# Fitting a minibinder to the strands, loops and helices of SecB

The site on the preprotein translocase subunit SecB from Methanimicrococcus posed a mixed chemical problem. A strand edge offered backbone hydrogen bonds, while nearby loops and helices interspersed greasy side chains with charged and polar ones. An 89-residue minibinder had to cover the former without stranding the latter away from water.

Target sequence: MFKKCRLLNHSLRRLEYEYNPVAGAVNMQIKTGTNVKVPIGDLSKPCILEYMIEINSDDGSLNLKCISVFQFKVDGNSNDYDVEDLRKHVTENASPIAYKKMSDIVKTITGYSNSNPFNLPTYQMIMKGQNGTK

Starting binder: NYEDEDFKSASKGGFFNRMVLQMQGTPGGFNQPLAVKQMIKIVREEDFSKEDLAELIEQGEEMLADAKPEDKEKIAVLREYIEVVRKLQ

In silico complex, binder last:
Amino acid sequence: MFKKCRLLNHSLRRLEYEYNPVAGAVNMQIKTGTNVKVPIGDLSKPCILEYMIEINSDDGSLNLKCISVFQFKVDGNSNDYDVEDLRKHVTENASPIAYKKMSDIVKTITGYSNSNPFNLPTYQMIMKGQNGTK
Amino acid sequence: NYEDEDFKSASKGGFFNRMVLQMQGTPGGFNQPLAVKQMIKIVREEDFSKEDLAELIEQGEEMLADAKPEDKEKIAVLREYIEVVRKLQ
């Protein structure tokens, strides 16, 4: 029923970054979040994905929060769809695209603070690494 | 966005999906070797599709290409990571 998600627009809405140099290694947490809006009964209208990445060190020396809004066109063959099915489809299939865009922002921003910028893991690595209490 | 009543939100003004991945680094120099070691652990412990494994290799190669030559530990652990992922394909 639903096919690929095509990125139509990306708007960076919030960027918070604080960096205080310290010696030694610190534990960092990578948090992600989504908020999805989908059209009702008209697949020609874009779906909206709000995406958040937050990176915090346990000692407070590094804090980064980035929020963007993405618009996606979802291809499909019918306007007779379940809204919850479309929301799930966008969440699962558009989020990897959004994550990649957000990862590029993180790399760029941390690169201004350090010659060795922070490259985030892939989306699937983040998803399978969930429950980071291991 | 001009037909707001035609939309539904998956959340009520908050973020749903909250993922936490603990990584180690320094704010004065992100210590990628410790993060890559954690990625190796995840790759060994979790099940990835062929497509996901290919993406992991591409990212590993990109990270390796970005590494400075003097960062020998990062280079070594990135090469180990790529090798581990390739053996799973």

All structures and binding effects described here were inferred by computation, and none was observed experimentally.

## Round 1: D6P and D52Y

With D6P and D52Y, predicted binding dropped sharply. Binder D6 had made a backbone hydrogen bond with target I40 and a salt bridge with target K45, while D52, in the binder's second helix, lay against target Q124. Proline lacks both the charge and the backbone NH, but the variant could not be placed reliably and neither mutation was isolated. The starting design remained the running best.

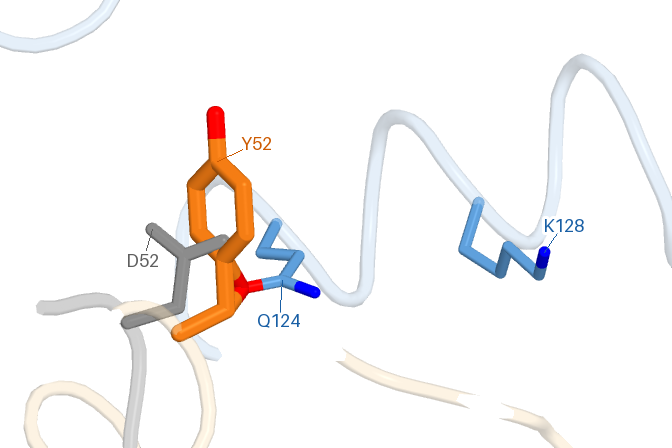
D52Y near target Q124 and K128, with the old side chain gray, the new one orange and target residues blue. Here and below, any dashes link polar atoms that lie close in one sampled model; a bond that most other predictions lack is treated as absent in the text.

## Round 2: K74E

The K74E variant was predicted to bind worse and was dropped. The lysine, in the binder's third helix, had only grazed target N116, and the variant gave no dependable model, so the contacts left the loss unexplained.

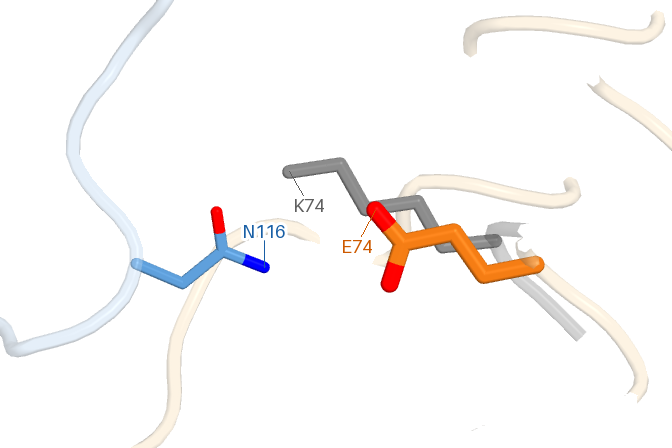
K74E beside target N116.

## Round 3: F30H

The binder with F30H fell far short of the running best in predicted binding and was discarded. This loop phenylalanine had nestled among target M28, L62, T110 and F118. No trustworthy arrangement emerged for histidine, whose smaller, more polar ring probably suited that largely hydrophobic patch poorly.

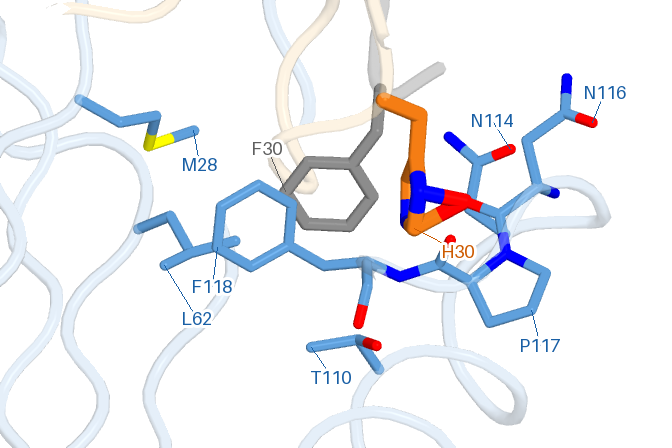
F30H among target M28, L62, T110 and F118.

## Round 4: K74L

Next came K74L, and predicted affinity worsened. Leucine replaced the lysine near target N116, and again the binder's placement was uncertain. Since both an acid and a hydrophobe did worse, the lysine may have served the binder's own fold or charge balance. It stayed.

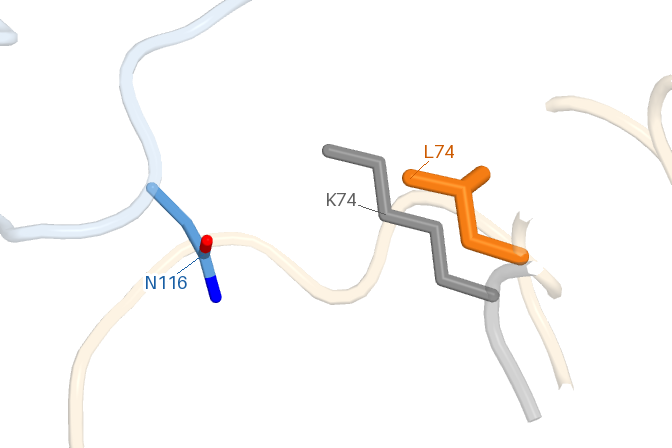
K74L beside target N116.

## Round 5: R18E

Following R18E, the modelled complex showed improved binding. The arginine, on the binder's strand, had merely brushed target T32 and Q130, whereas glutamate formed a salt bridge with target K31. Putting a complementary charge beside that lysine plausibly explained the gain, although contacts also shifted elsewhere. This became the running best.

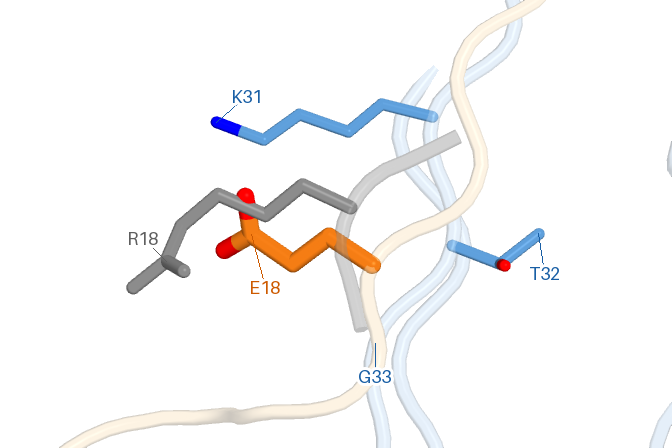
R18E with target K31, T32 and G33.

## Round 6: M19S

Given M19S, computed binding stayed about level. The strand methionine had leaned on target T32, Y123, I126, M127 and Q130; serine kept only the M127 contact and the backbone pairing with T32. That pairing may have mattered more than the side chain, or new contacts near the binder's N-terminus may have compensated. The running best kept M19.

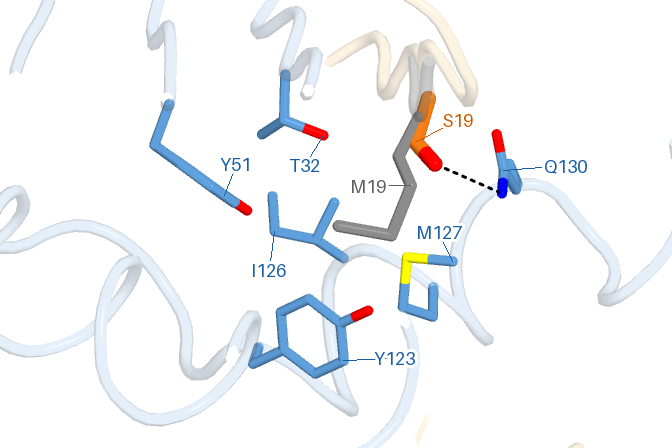
M19S with target T32, Y123, I126, M127 and Q130.

## Round 7: E55Q

The E55Q variant bound worse in the prediction and was set aside. In the binder's second helix, glutamate had rested on target T122, while glutamine hydrogen-bonded to target Q124 instead. Binder F15 also lost target G33, E50 and M52, so either the missing charge or that distant change could have been responsible.

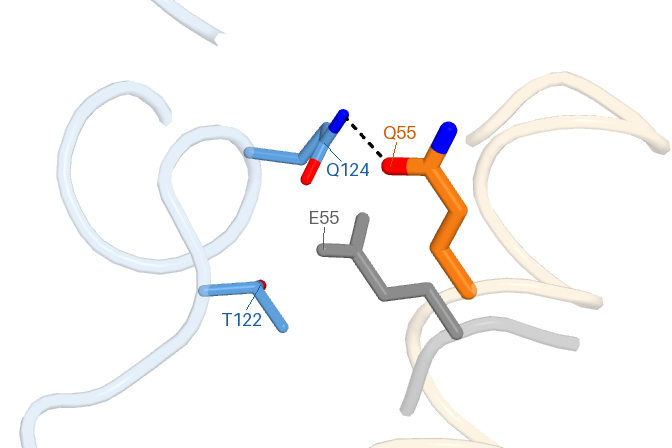
E55Q with target T122 and Q124.

## Round 8: D6W

The binder with D6W was predicted to underperform the running best. By now this loop aspartate only skimmed target I40, and tryptophan reached target P46 and I48. However, binder F15 came away from target G33, T34 and E50, suggesting that the bulky ring was accommodated at a cost further along the loop. D6 was retained.

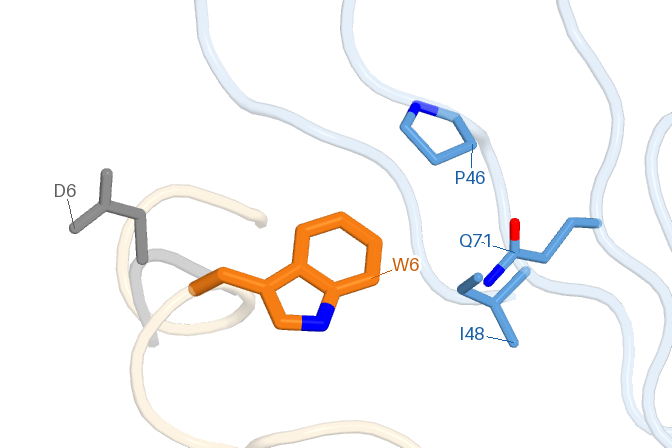
D6W near target P46, I48 and Q71, with the old binder laid onto the new pose.

## Round 9: N31P

Next came N31P, and predicted affinity improved. Both residues made only glancing contact with target N119, but the neighbouring binder F30 gained a backbone hydrogen bond to it. Binder P27 also reached target S61, and binder D4 formed a salt bridge with target K37. Proline may have steadied its loop in a favorable shape, and it was carried forward.

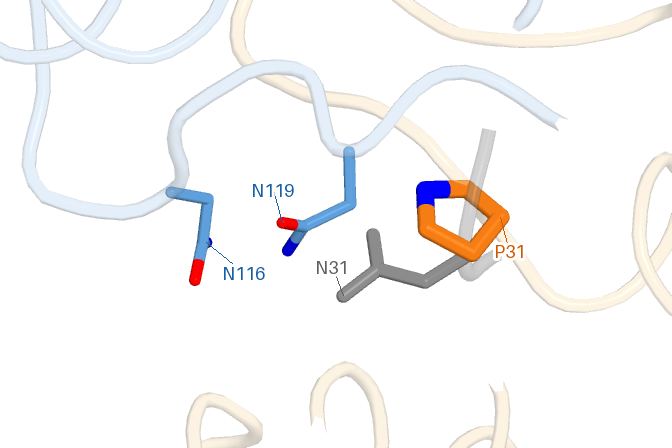
N31P near target N116 and N119.

## Round 10: N1Y, N17L and G28S

Following N1Y, N17L and G28S, the complex showed severely impaired predicted binding. Binder N1 and G28, both in loops, had made backbone hydrogen bonds to target I40 and N114 respectively. On the binder's strand, N17 had hydrogen-bonded to target T34 and touched target T91. Without a reliable model or separate variants, the damage could not be apportioned, and all three were dropped.

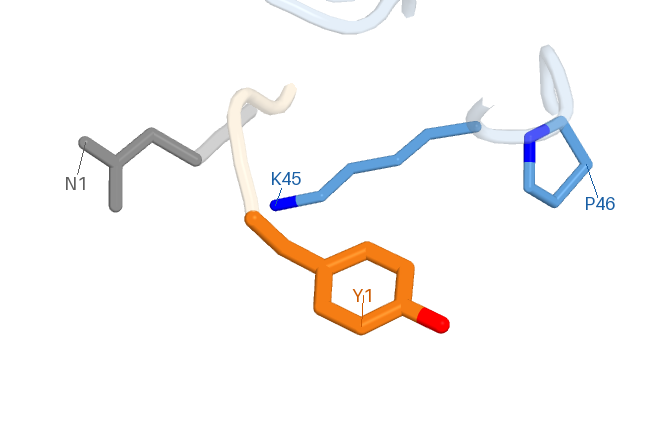
N1Y near target K45 and P46, with the variant laid onto the earlier design's pose.

## Round 11: F7L and F48M

With F7L and F48M, modelled binding dropped steeply. Binder position 7 traded target K37 and I48 for E50, while position 48 kept target K128 but lost Q124 and M125. Binder F15 also slipped off target G33 and T34. Either loop phenylalanine may have supplied a broad face that its replacement could not, and both stayed.

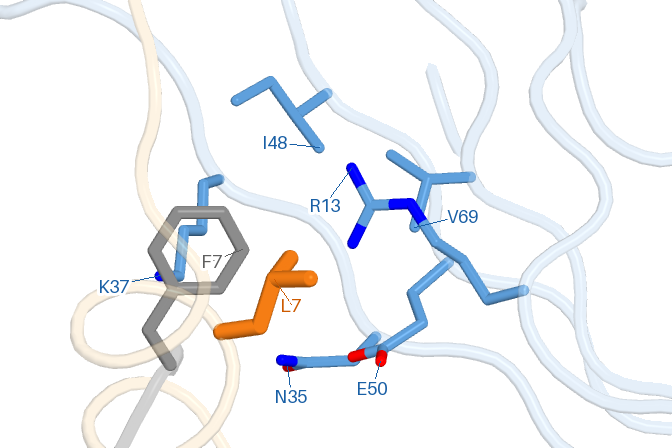
F7L with target K37, I48 and E50.

## Round 12: F16E and N17D

The variant with F16E and N17D was predicted to bind better and became the running best. On the binder's strand, E16 preserved the backbone pairing with target T34, while D17 gave up target T34 and T91 and only grazed K31 and T32. These contacts did not explain the gain, though added negative charge may have suited a target strand bearing K31 and K37.

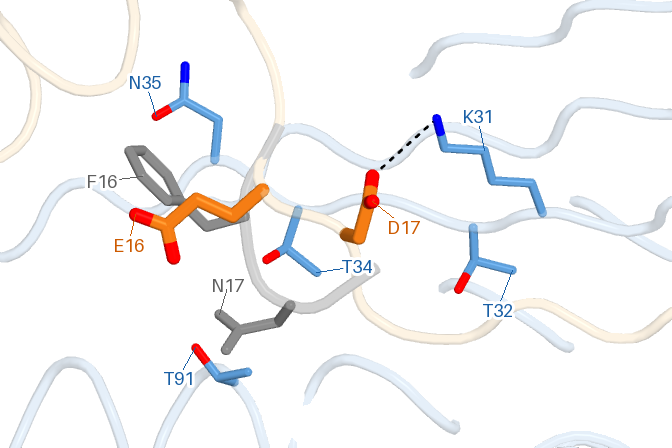
F16E and N17D with target K31, T32, T34, N35 and T91.

## Round 13: M19A

The binder with M19A roughly matched the running best in predicted binding and was not adopted. Alanine shed the packing against target T32, Y123, I126, M127 and Q130 but kept the backbone hydrogen bonds to T32. As with serine, the main chain seemed to be what counted here.

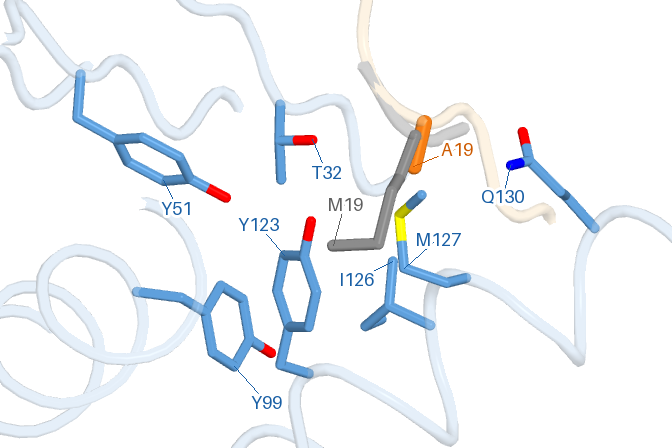
M19A with target T32, Y123, I126, M127 and Q130.

## Round 14: E16F and M39Y

E16F and M39Y came together, and computed affinity worsened. The restored phenylalanine added contact with target N35, and tyrosine, in the binder's first helix, touched target P121 as well as the M125 that methionine had met. Binder P27 lost target S61. Removing the acid or enlarging position 39 could each have outweighed the extra packing, and neither mutation was kept.

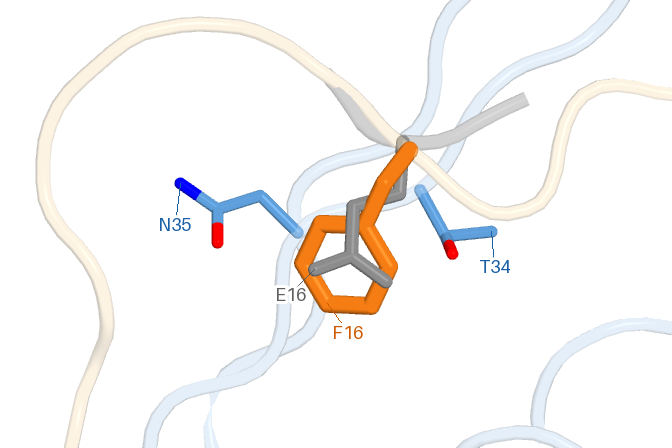
E16F with target T34 and N35.

## Round 15: E3T, V20Q and D52E

Following E3T, V20Q and D52E, the complex showed improved predicted binding, and all three were carried forward. In the binder's N-terminal loop, E3 had scarcely reached target I40; threonine hydrogen-bonded to the target's V38 backbone and R87, and sat against I40 and V83. Binder Q20 kept valine's contacts with target Q29, K31 and Q130. Binder E52 stayed on target Q124 and added a salt bridge to K128, probably through its longer reach. No single mutation could take the credit.

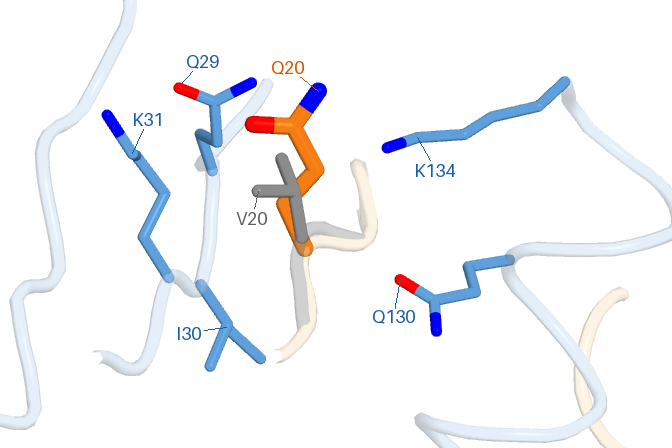
V20Q with target Q29, K31 and Q130.

## Round 16: M19S and Q20V

Given M19S and Q20V, predicted binding dropped, and the running best stood. Serine gained a hydrogen bond to target Q130 but lost packing against T32, Y99, Y123 and I126, while valine had the same partners as glutamine. Because M19S had been neutral earlier, suspicion fell on Q20V or the combination, though the contacts at position 20 offered no reason.

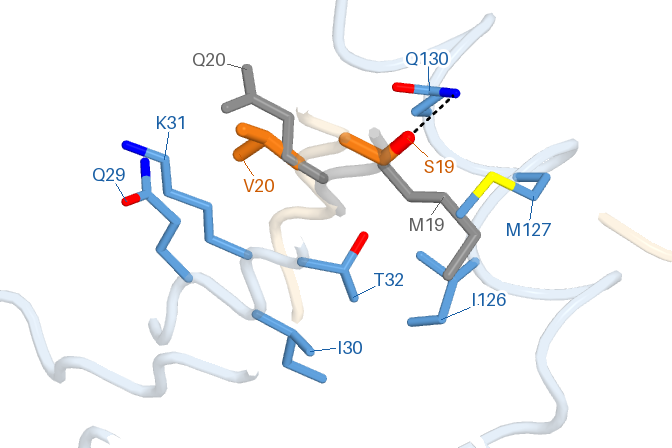
M19S and Q20V with target Q29, K31, T32, M127 and Q130.

## Round 17: Q20V, Q22R and K74E

The variant with Q20V, Q22R and K74E was computed to bind worse and was not kept. On the binder's strand, arginine turned Q22's faint contacts into packing against target Q29 and a salt bridge with target D58. Valine again kept glutamine's partners, and binder position 74 lost its slight touch on target N116. K74E and Q20V had both appeared in earlier losses and may have masked any benefit from arginine.

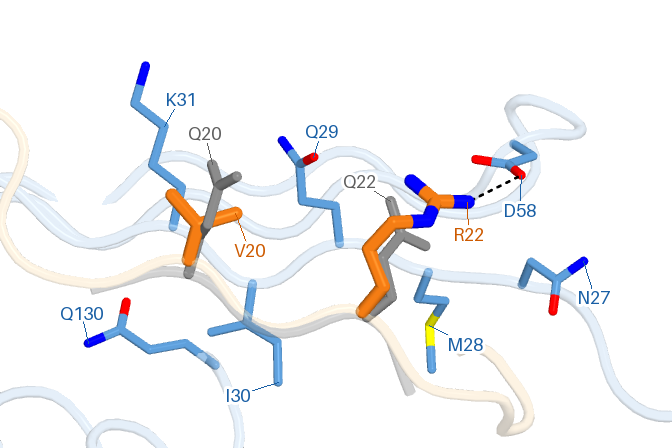
Q20V and Q22R with target Q29, K31, D58 and Q130.

## What this target wants from a binder

The best design overall came from round 15 and carried E3T, F16E, N17D, R18E, V20Q, N31P and D52E. It was predicted to bind far better than the start, with a confidently modelled interface.

Final binder: NYTDEDFKSASKGGFEDEMQLQMQGTPGGFPQPLAVKQMIKIVREEDFSKEELAELIEQGEEMLADAKPEDKEKIAVLREYIEVVRKLQ

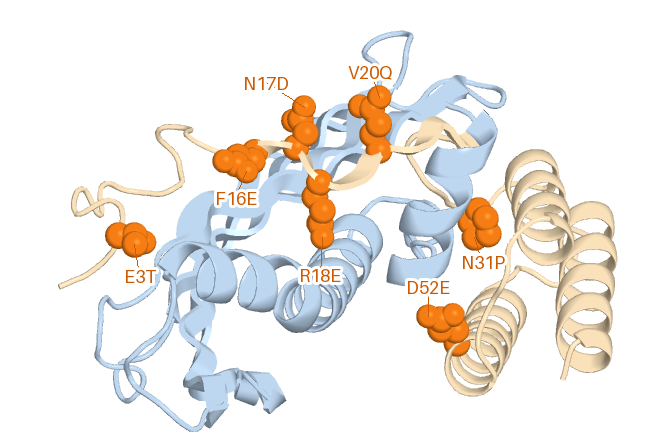
The final complex, with the target pale blue, the binder pale orange and side chains that differ from the start as orange spheres.

The predictions favored a binder strand, positions 16 to 25, paired through its backbone with the target from V26 to T34. Glutamate at binder position 18, near target K31, helped on its own, and acids at 16 and 17 helped as a pair. Position 19 tolerated small side chains when changed alone.

Beyond the strand, the models favored binder F30 against target M28 and F118, followed by proline at 31. Binder M39, I42, F48, L56 and Y81 formed a hydrophobic cover over target M125, flanked by binder E52 and E55. Threonine at 3, glutamine at 20 and glutamate at 52 were favored as a group.

The predictions argued against histidine at binder position 30, glutamine at 55, tryptophan at 6, replacing K74, or removing the F7 and F48 rings together. Several losing variants also pulled binder F15 off the target's strands, and new local contacts were often not enough to improve predicted binding.